# Fitting a helical minibinder to a PaaI thioesterase

The starting design is a 76-residue minibinder that lays two helices across the β-strands of a PaaI family thioesterase from Actinomycetes. All structures and changes in binding here come from computation, not experiment.

Target: MSETQPFADHLGITVDDTTVRVTTTERHANVSGTVHGGLIATLVDMAMGRTVRAQLDDDASAATLQLSLTYLNAAEPGDTLIATAEIGKRGKAVVLLSAEVVTEDGRDIAEAVGTFTITSAG

Starting binder: SLSMSEEIEEFGKEAIEQAEEQNERLIEDLREDAEDEEEAAAVERIEEQLKAQIAQMKENYKKIAERARLQEERQQ

Modelled complex:
Amino acid sequence: MSETQPFADHLGITVDDTTVRVTTTERHANVSGTVHGGLIATLVDMAMGRTVRAQLDDDASAATLQLSLTYLNAAEPGDTLIATAEIGKRGKAVVLLSAEVVTEDGRDIAEAVGTFTITSAG
Amino acid sequence: SLSMSEEIEEFGKEAIEQAEEQNERLIEDLREDAEDEEEAAAVERIEEQLKAQIAQMKENYKKIAERARLQEERQQ
Repeated sequence: MSETQPFADHLGITVDDTTVRVTTTERHANVSGTVHGGLIATLVDMAMGRTVRAQLDDDASAATLQLSLTYLNAAEPGDTLIATAEIGKRGKAVVLLSAEVVTEDGRDIAEAVGTFTITSAG
Repeated sequence: SLSMSEEIEEFGKEAIEQAEEQNERLIEDLREDAEDEEEAAAVERIEEQLKAQIAQMKENYKKIAERARLQEERQQ
């Protein structure tokens, strides 16, 4: 069962382990009719964060430090978007990740790089 | 081992390099698709914007690393 996440639930975002998905509708569109870039950014941030947290003990936390997206192609309402992330390098306090967003039928939507901080509960 | 500020600097440099590689792939694709001078000029403008974003990213990592360094000094 997925964790309760009001923001993600409101957007229709689902997760399977660290993979993040949404089947988009017109409610996700920007004023020009394509899928909002902010939704794409949300998928990336969630996929990266879940990937980092999968490596952590329960009493540790991770937070986004820097995120950079490159939007490759527009997504259209009706597309199912899949975000996945990979750890590139893990330090004691910082983790470097890359991510991609693709449609279920294989179109490249975005690529990303990001860094997260790790903090232990004190 | 590296301090937090040193990790921010090292990982930030690598993050910037990866962003530059991603930007380069996008620009190469856009250049291949450009069919006339107007489209080529638009690609050049996009490339300039991406370079400016990289410069901002570098500045951001500098600020973040310096703040972490100052905090480390206070806690010693």

Helix 1 runs from the target's Gly91–Ala93 loop, past its Lys89 and Val113, to its Thr70 and Leu72. Helix 2 rests on target Leu65, Gln66, Ser68 and Thr115. Each candidate edits the template, meaning the best binder so far.

## 1. K13E, Q18K and L26H

Q: Binder Lys13 has no steady partner, Gln18 rests on target Val113, and Leu26 on target Thr70 and Leu72. How do K13E, Q18K and L26H affect binding?

A: Predicted binding strengthens, and this candidate becomes the template. The new side chains keep the same partners, so the contacts don't explain the gain, and no single edit can claim it.

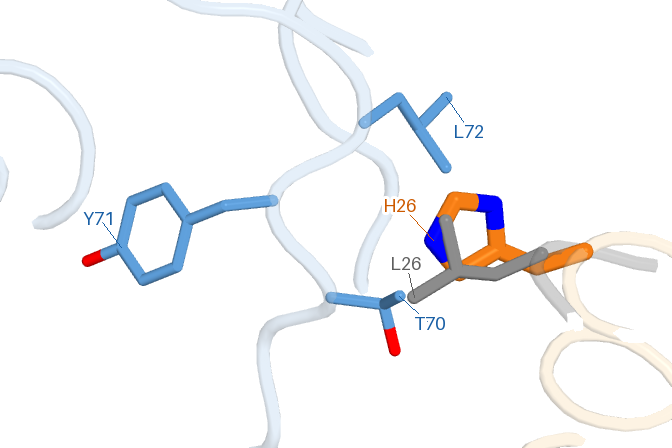
L26H beside target Thr70, Tyr71 and Leu72, with the old side chain gray, the new one orange and target residues blue. These views use one predicted model apiece and draw its polar contacts as dashes; a bond that most other predictions lack is treated as absent in the text.

## 2. A15W

Q: Binder Ala15 grazes target Leu96, Val113 and Thr115. What's the verdict on A15W?

A: Strongly unfavorable for predicted binding. No reliable pose emerges, probably because tryptophan cannot fit where the helix lies so close to the strands.

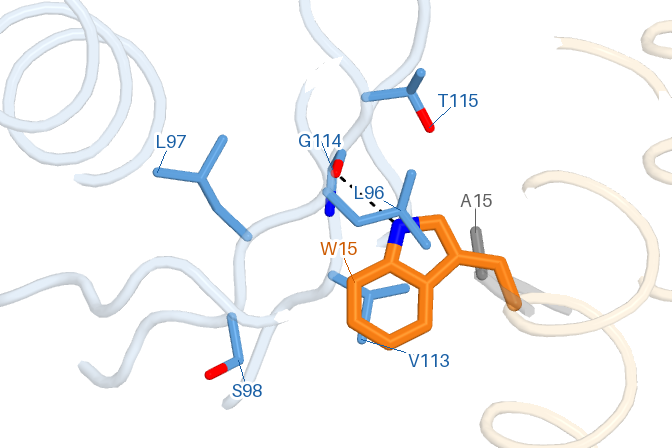
A15W near target Leu96, Val113 and Thr115.

## 3. M4E

Q: Binder Met4 leans on target Ala93. Does M4E make a tighter or looser binder?

A: Looser, by prediction. Glutamate still reaches Ala93, but its charge likely suits that nonpolar contact less well.

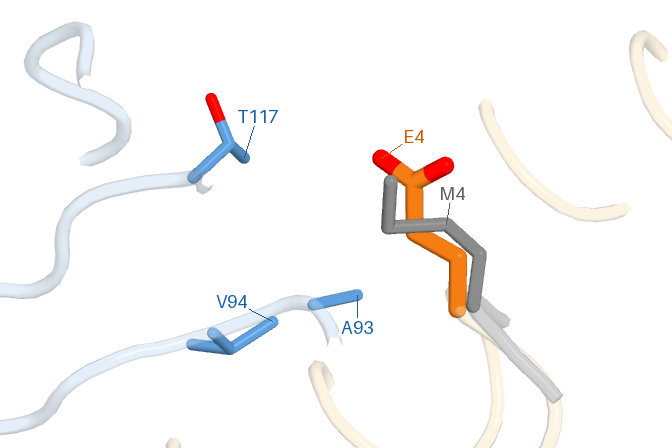
M4E with target Ala93, Val94 and Thr117.

## 4. E10P, K18E and I64S

Q: Binder Glu10 forms a salt bridge with target Lys89, while Lys18 touches target Val113 and Ile64 target Leu65. With E10P, K18E and I64S, which way would binding move?

A: Sharply downward, the model suggests, with no dependable pose. Proline could distort the helix while removing the bridge, though the charge reversal or the smaller serine may also matter.

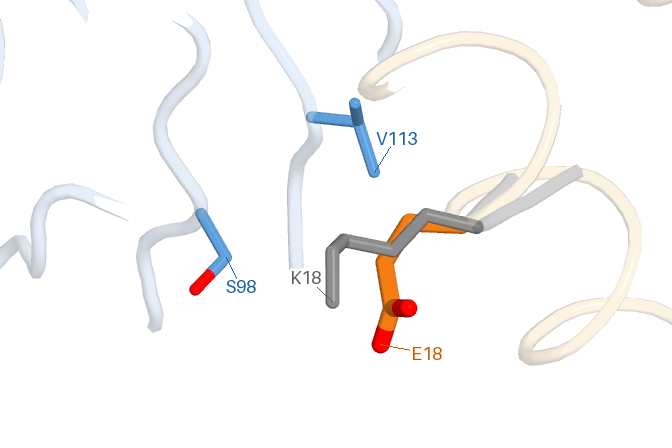
K18E overlaid on the template's pose, near target Ser98 and Val113.

## 5. E7A, E10Q and I64L

Q: Binder Glu7 nestles against target Gly91–Val94, hydrogen-bonding to the backbone of Lys92, Ala93 and Val94. Glu10 pairs with target Lys89, and Ile64 meets target Leu65. Do E7A, E10Q and I64L disrupt association?

A: Yes, predicted association suffers badly, and placement becomes uncertain. Alanine cannot make those hydrogen bonds and glutamine cannot form a salt bridge, so either loss could contribute.

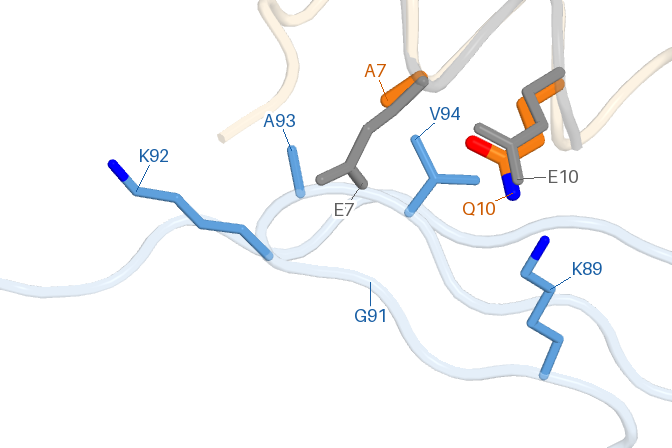
E7A and E10Q overlaid on the template's pose, beside target Lys89 and Gly91–Val94.

## 6. N23H

Q: Binder Asn23 hydrogen-bonds to target Thr70. How does N23H compare with the template?

A: It comes out ahead in predicted affinity and becomes the template. Histidine keeps the hydrogen bond and also packs against Thr70, which plausibly explains the gain.

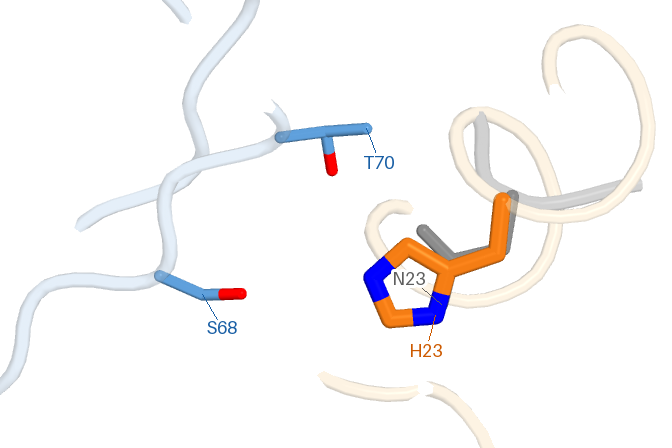
N23H beside target Ser68 and Thr70.

## 7. I8N, E10Q and Y61V

Q: Binder Ile8 brushes target Leu65 and Val94, and Glu10 pairs with target Lys89. Tyr61 lies against target Gln66 and Thr115, hydrogen-bonding to the latter. What is the impact of I8N, E10Q and Y61V?

A: Computed binding drops steeply, leaving no credible pose. Nonpolar surface, a charge and a hydrogen-bonding ring disappear together, so the cause is unresolved.

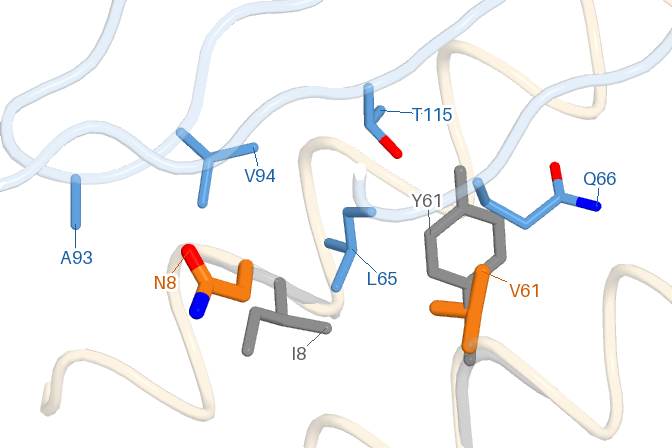
Y61V and I8N overlaid on the template's pose, near target Leu65, Gln66, Val94 and Thr115.

## 8. A15R

Q: Binder Ala15 sits just above target Leu96, Val113 and Thr115. What's the verdict on A15R?

A: Much weaker predicted binding, without a settled pose. Flexible, charged arginine fares like rigid tryptophan, suggesting that space is the constraint.

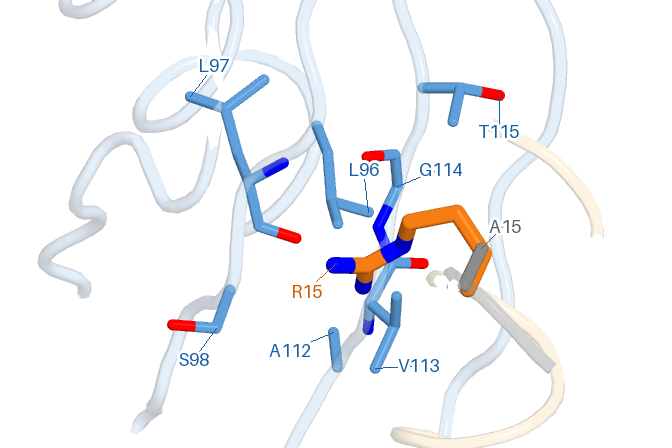
A15R overlaid on the template's pose, near target Leu96, Val113 and Thr115.

## 9. Q22I

Q: Binder Gln22 touches target Glu111 and Ala112 and hydrogen-bonds to the Ala112 backbone. Is Q22I tighter or looser?

A: Tighter in the model, so it is carried forward. Isoleucine gives up the hydrogen bond and packs against target Thr70 and Glu111. Covering their carbon atoms may be worth more than a bond that water can also supply.

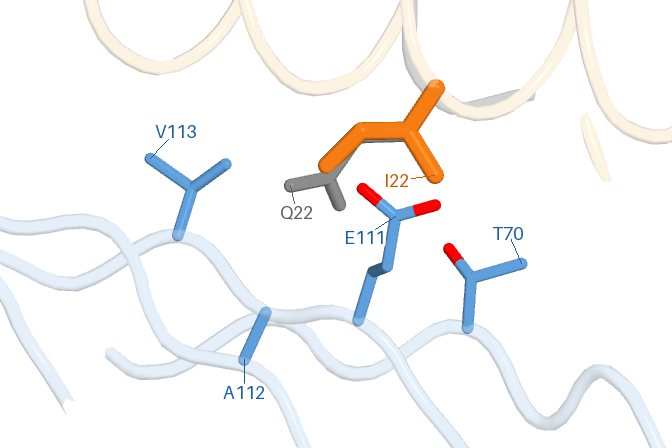
Q22I among target Thr70, Glu111, Ala112 and Val113.

## 10. S3T

Q: Binder Ser3, in a loop, makes no lasting target contact. Where would S3T move binding?

A: Probably nowhere: predicted binding stays about level, and the template stands. Threonine finds no steady partner either.

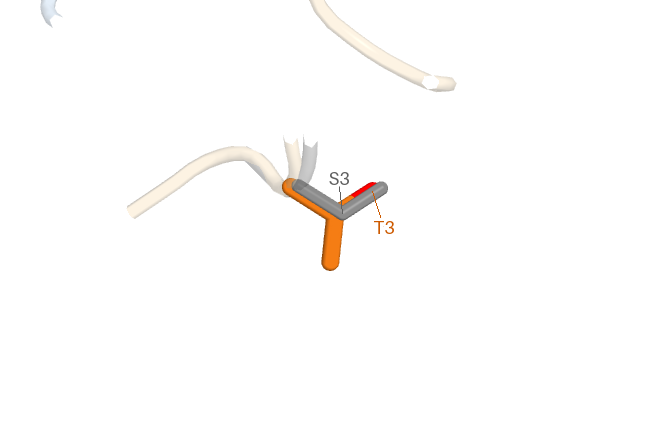
S3T, with no target residue close enough to draw.

## 11. A19T, I64L and R69F

Q: Binder Ala19 skims target Ser68 and Val113, Ile64 touches target Leu65, and Arg69 has no regular partner. Do A19T, I64L and R69F disrupt association?

A: No, predicted association is essentially unaffected, and the edits are not kept. Contacts stay the same. Leucine seems acceptable at 64, pointing suspicion in candidate 5 toward E7A and E10Q.

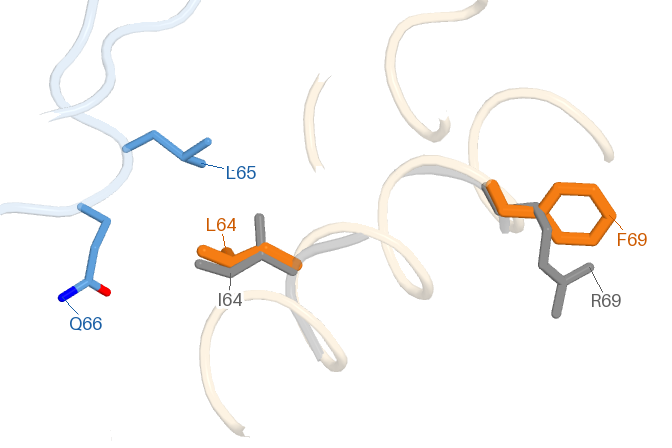
I64L and R69F, shown with target Leu65 and Gln66.

## 12. E7Q, G12V and Y61W

Q: Binder Glu7 grips the backbone of target Lys92–Val94, Gly12 has no steady contact, and Tyr61 meets target Gln66 and Thr115. How does a candidate with E7Q, G12V and Y61W compare?

A: It falls far short in predicted affinity. Gln7 keeps the backbone bonds but stops packing on target Gly91 and Lys92. Val12 grazes Thr115, while Trp61 loses the hydrogen bond there and lies on target Leu65 and Gln66. Elsewhere, binder Glu14 gains target Leu96 and binder Met4 loses target Thr117. Added bulk may shift the helices, but the edits' effects cannot be separated.

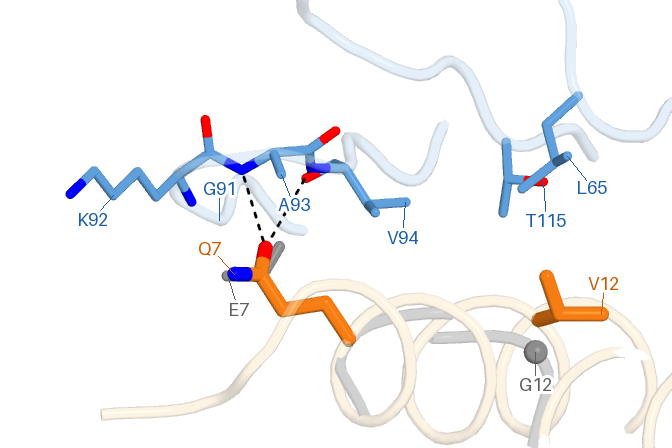
E7Q and G12V near target Leu65, Gly91–Val94 and Thr115.

## 13. M4F, K63Q and I64L

Q: Binder Met4 covers target Ala93 and Thr117, Lys63 has no steady partner, and Ile64 meets target Leu65. What do M4F, K63Q and I64L do to binding?

A: Predicted strength hardly changes, so the template stays. Phe4 adds target Val94, while binder Glu7 stops packing on Ala93, perhaps an even trade. Positions 63 and 64 behave as before.

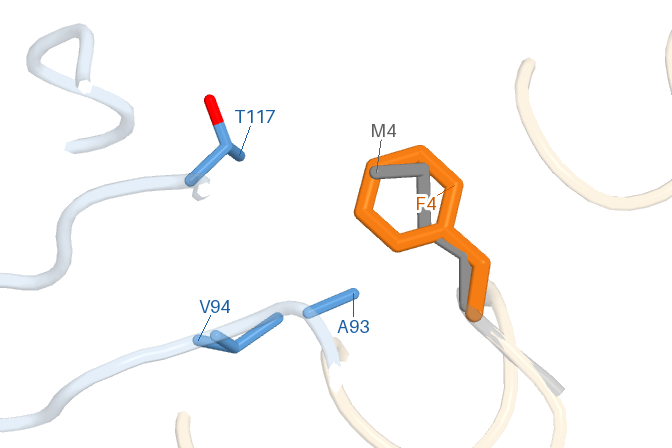
M4F against target Ala93, Val94 and Thr117.

## 14. A15T, K18A and I22D

Q: Binder Ala15 lightly touches target Leu96, Val113 and Thr115. Lys18 lies on Leu96 and Val113, and Ile22 on target Thr70 and Glu111. What's the verdict on A15T, K18A and I22D?

A: Very unfavorable by prediction, with no trustworthy pose. Threonine may crowd the strands, alanine offers less packing, and aspartate could repel Glu111.

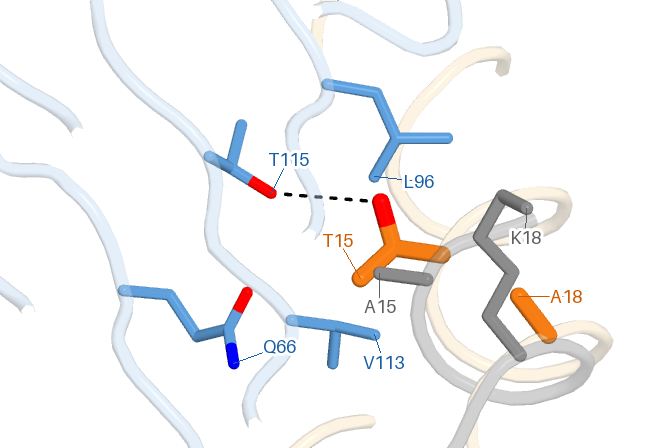
A15T and K18A near target Leu96, Val113 and Thr115.

## 15. N60H

Q: Binder Asn60 hydrogen-bonds to target Gln66. Is N60H tighter or looser?

A: Neither: modelled affinity roughly matches the template, which remains. His60 has no steady contact, but binder Tyr61 gains a hydrogen bond to Gln66, possibly compensating.

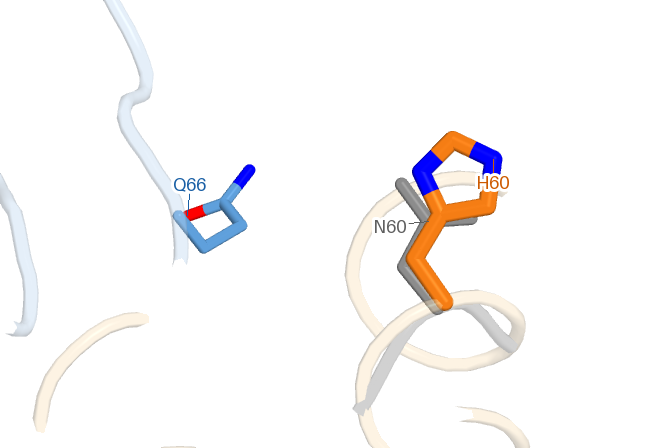
N60H beside target Gln66.

## 16. I22H

Q: Binder Ile22 rests against target Thr70 and Glu111. Which way would I22H move binding?

A: Downward, according to the prediction. Histidine hydrogen-bonds to Glu111 and packs on it and target Ala112, but leaves Thr70. As with glutamine, a polar bond seems a poor substitute for isoleucine's fit.

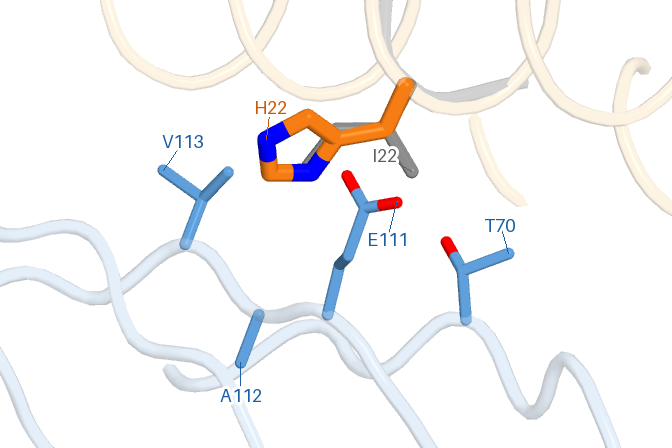
I22H among target Thr70, Glu111, Ala112 and Val113.

## 17. E7V

Q: Binder Glu7 tucks against target Gly91–Val94 and hydrogen-bonds to the backbone there. Does E7V disrupt association?

A: Yes, severely in the model, which finds no convincing pose. Valine cannot accept those hydrogen bonds, and this lone edit suggests that Glu7 anchors the helix.

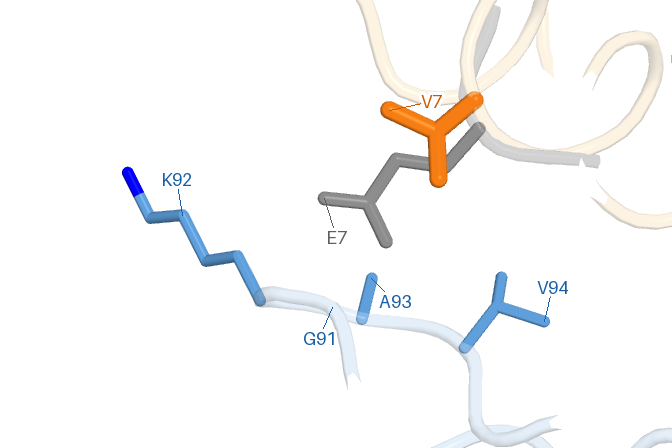
E7V overlaid on the template's pose, beside target Gly91–Val94.

## What this target wants

The best design is candidate 9, carrying K13E, Q18K, Q22I, N23H and L26H. It is predicted to bind far better than the start, with a confidently modelled interface.

Final binder: SLSMSEEIEEFGEEAIEKAEEIHERHIEDLREDAEDEEEAAAVERIEEQLKAQIAQMKENYKKIAERARLQEERQQ

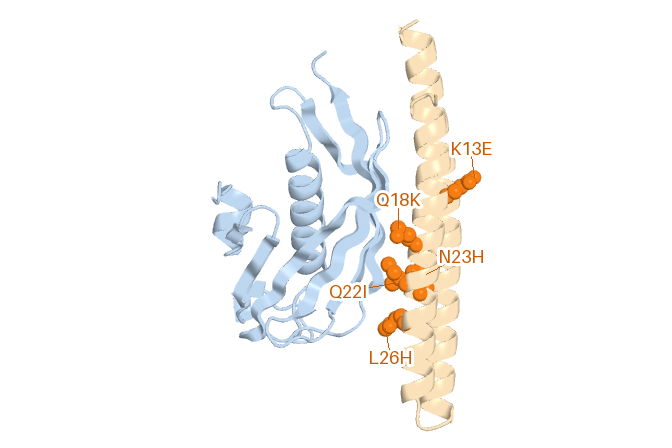
The final complex, with the target pale blue, the binder pale orange and side chains that differ from the start as orange spheres.

The predictions favor glutamate at binder position 7, facing the target's Lys92–Val94 backbone, and a small alanine at 15. Near target Thr70, they prefer nonpolar isoleucine at 22 and histidine at 23, which both packs and hydrogen-bonds. Position 4 suits methionine and appears to tolerate phenylalanine, while 64 seems to take isoleucine or leucine.

Other binder contacts look worth preserving, though none is tested alone: Glu10 and Glu14 with target Lys89, Arg25 with target Glu111, Phe11 across target Lys89–Gly91 and Val94–Leu96, Lys18 on target Leu96 and Val113, and Tyr61 with target Gln66 and Thr115.

The predictions argue against bulk at 15, a negative charge at 4, polar replacements for Ile22 and, above all else at position 7, losing the side chain that hydrogen-bonds to the target's backbone.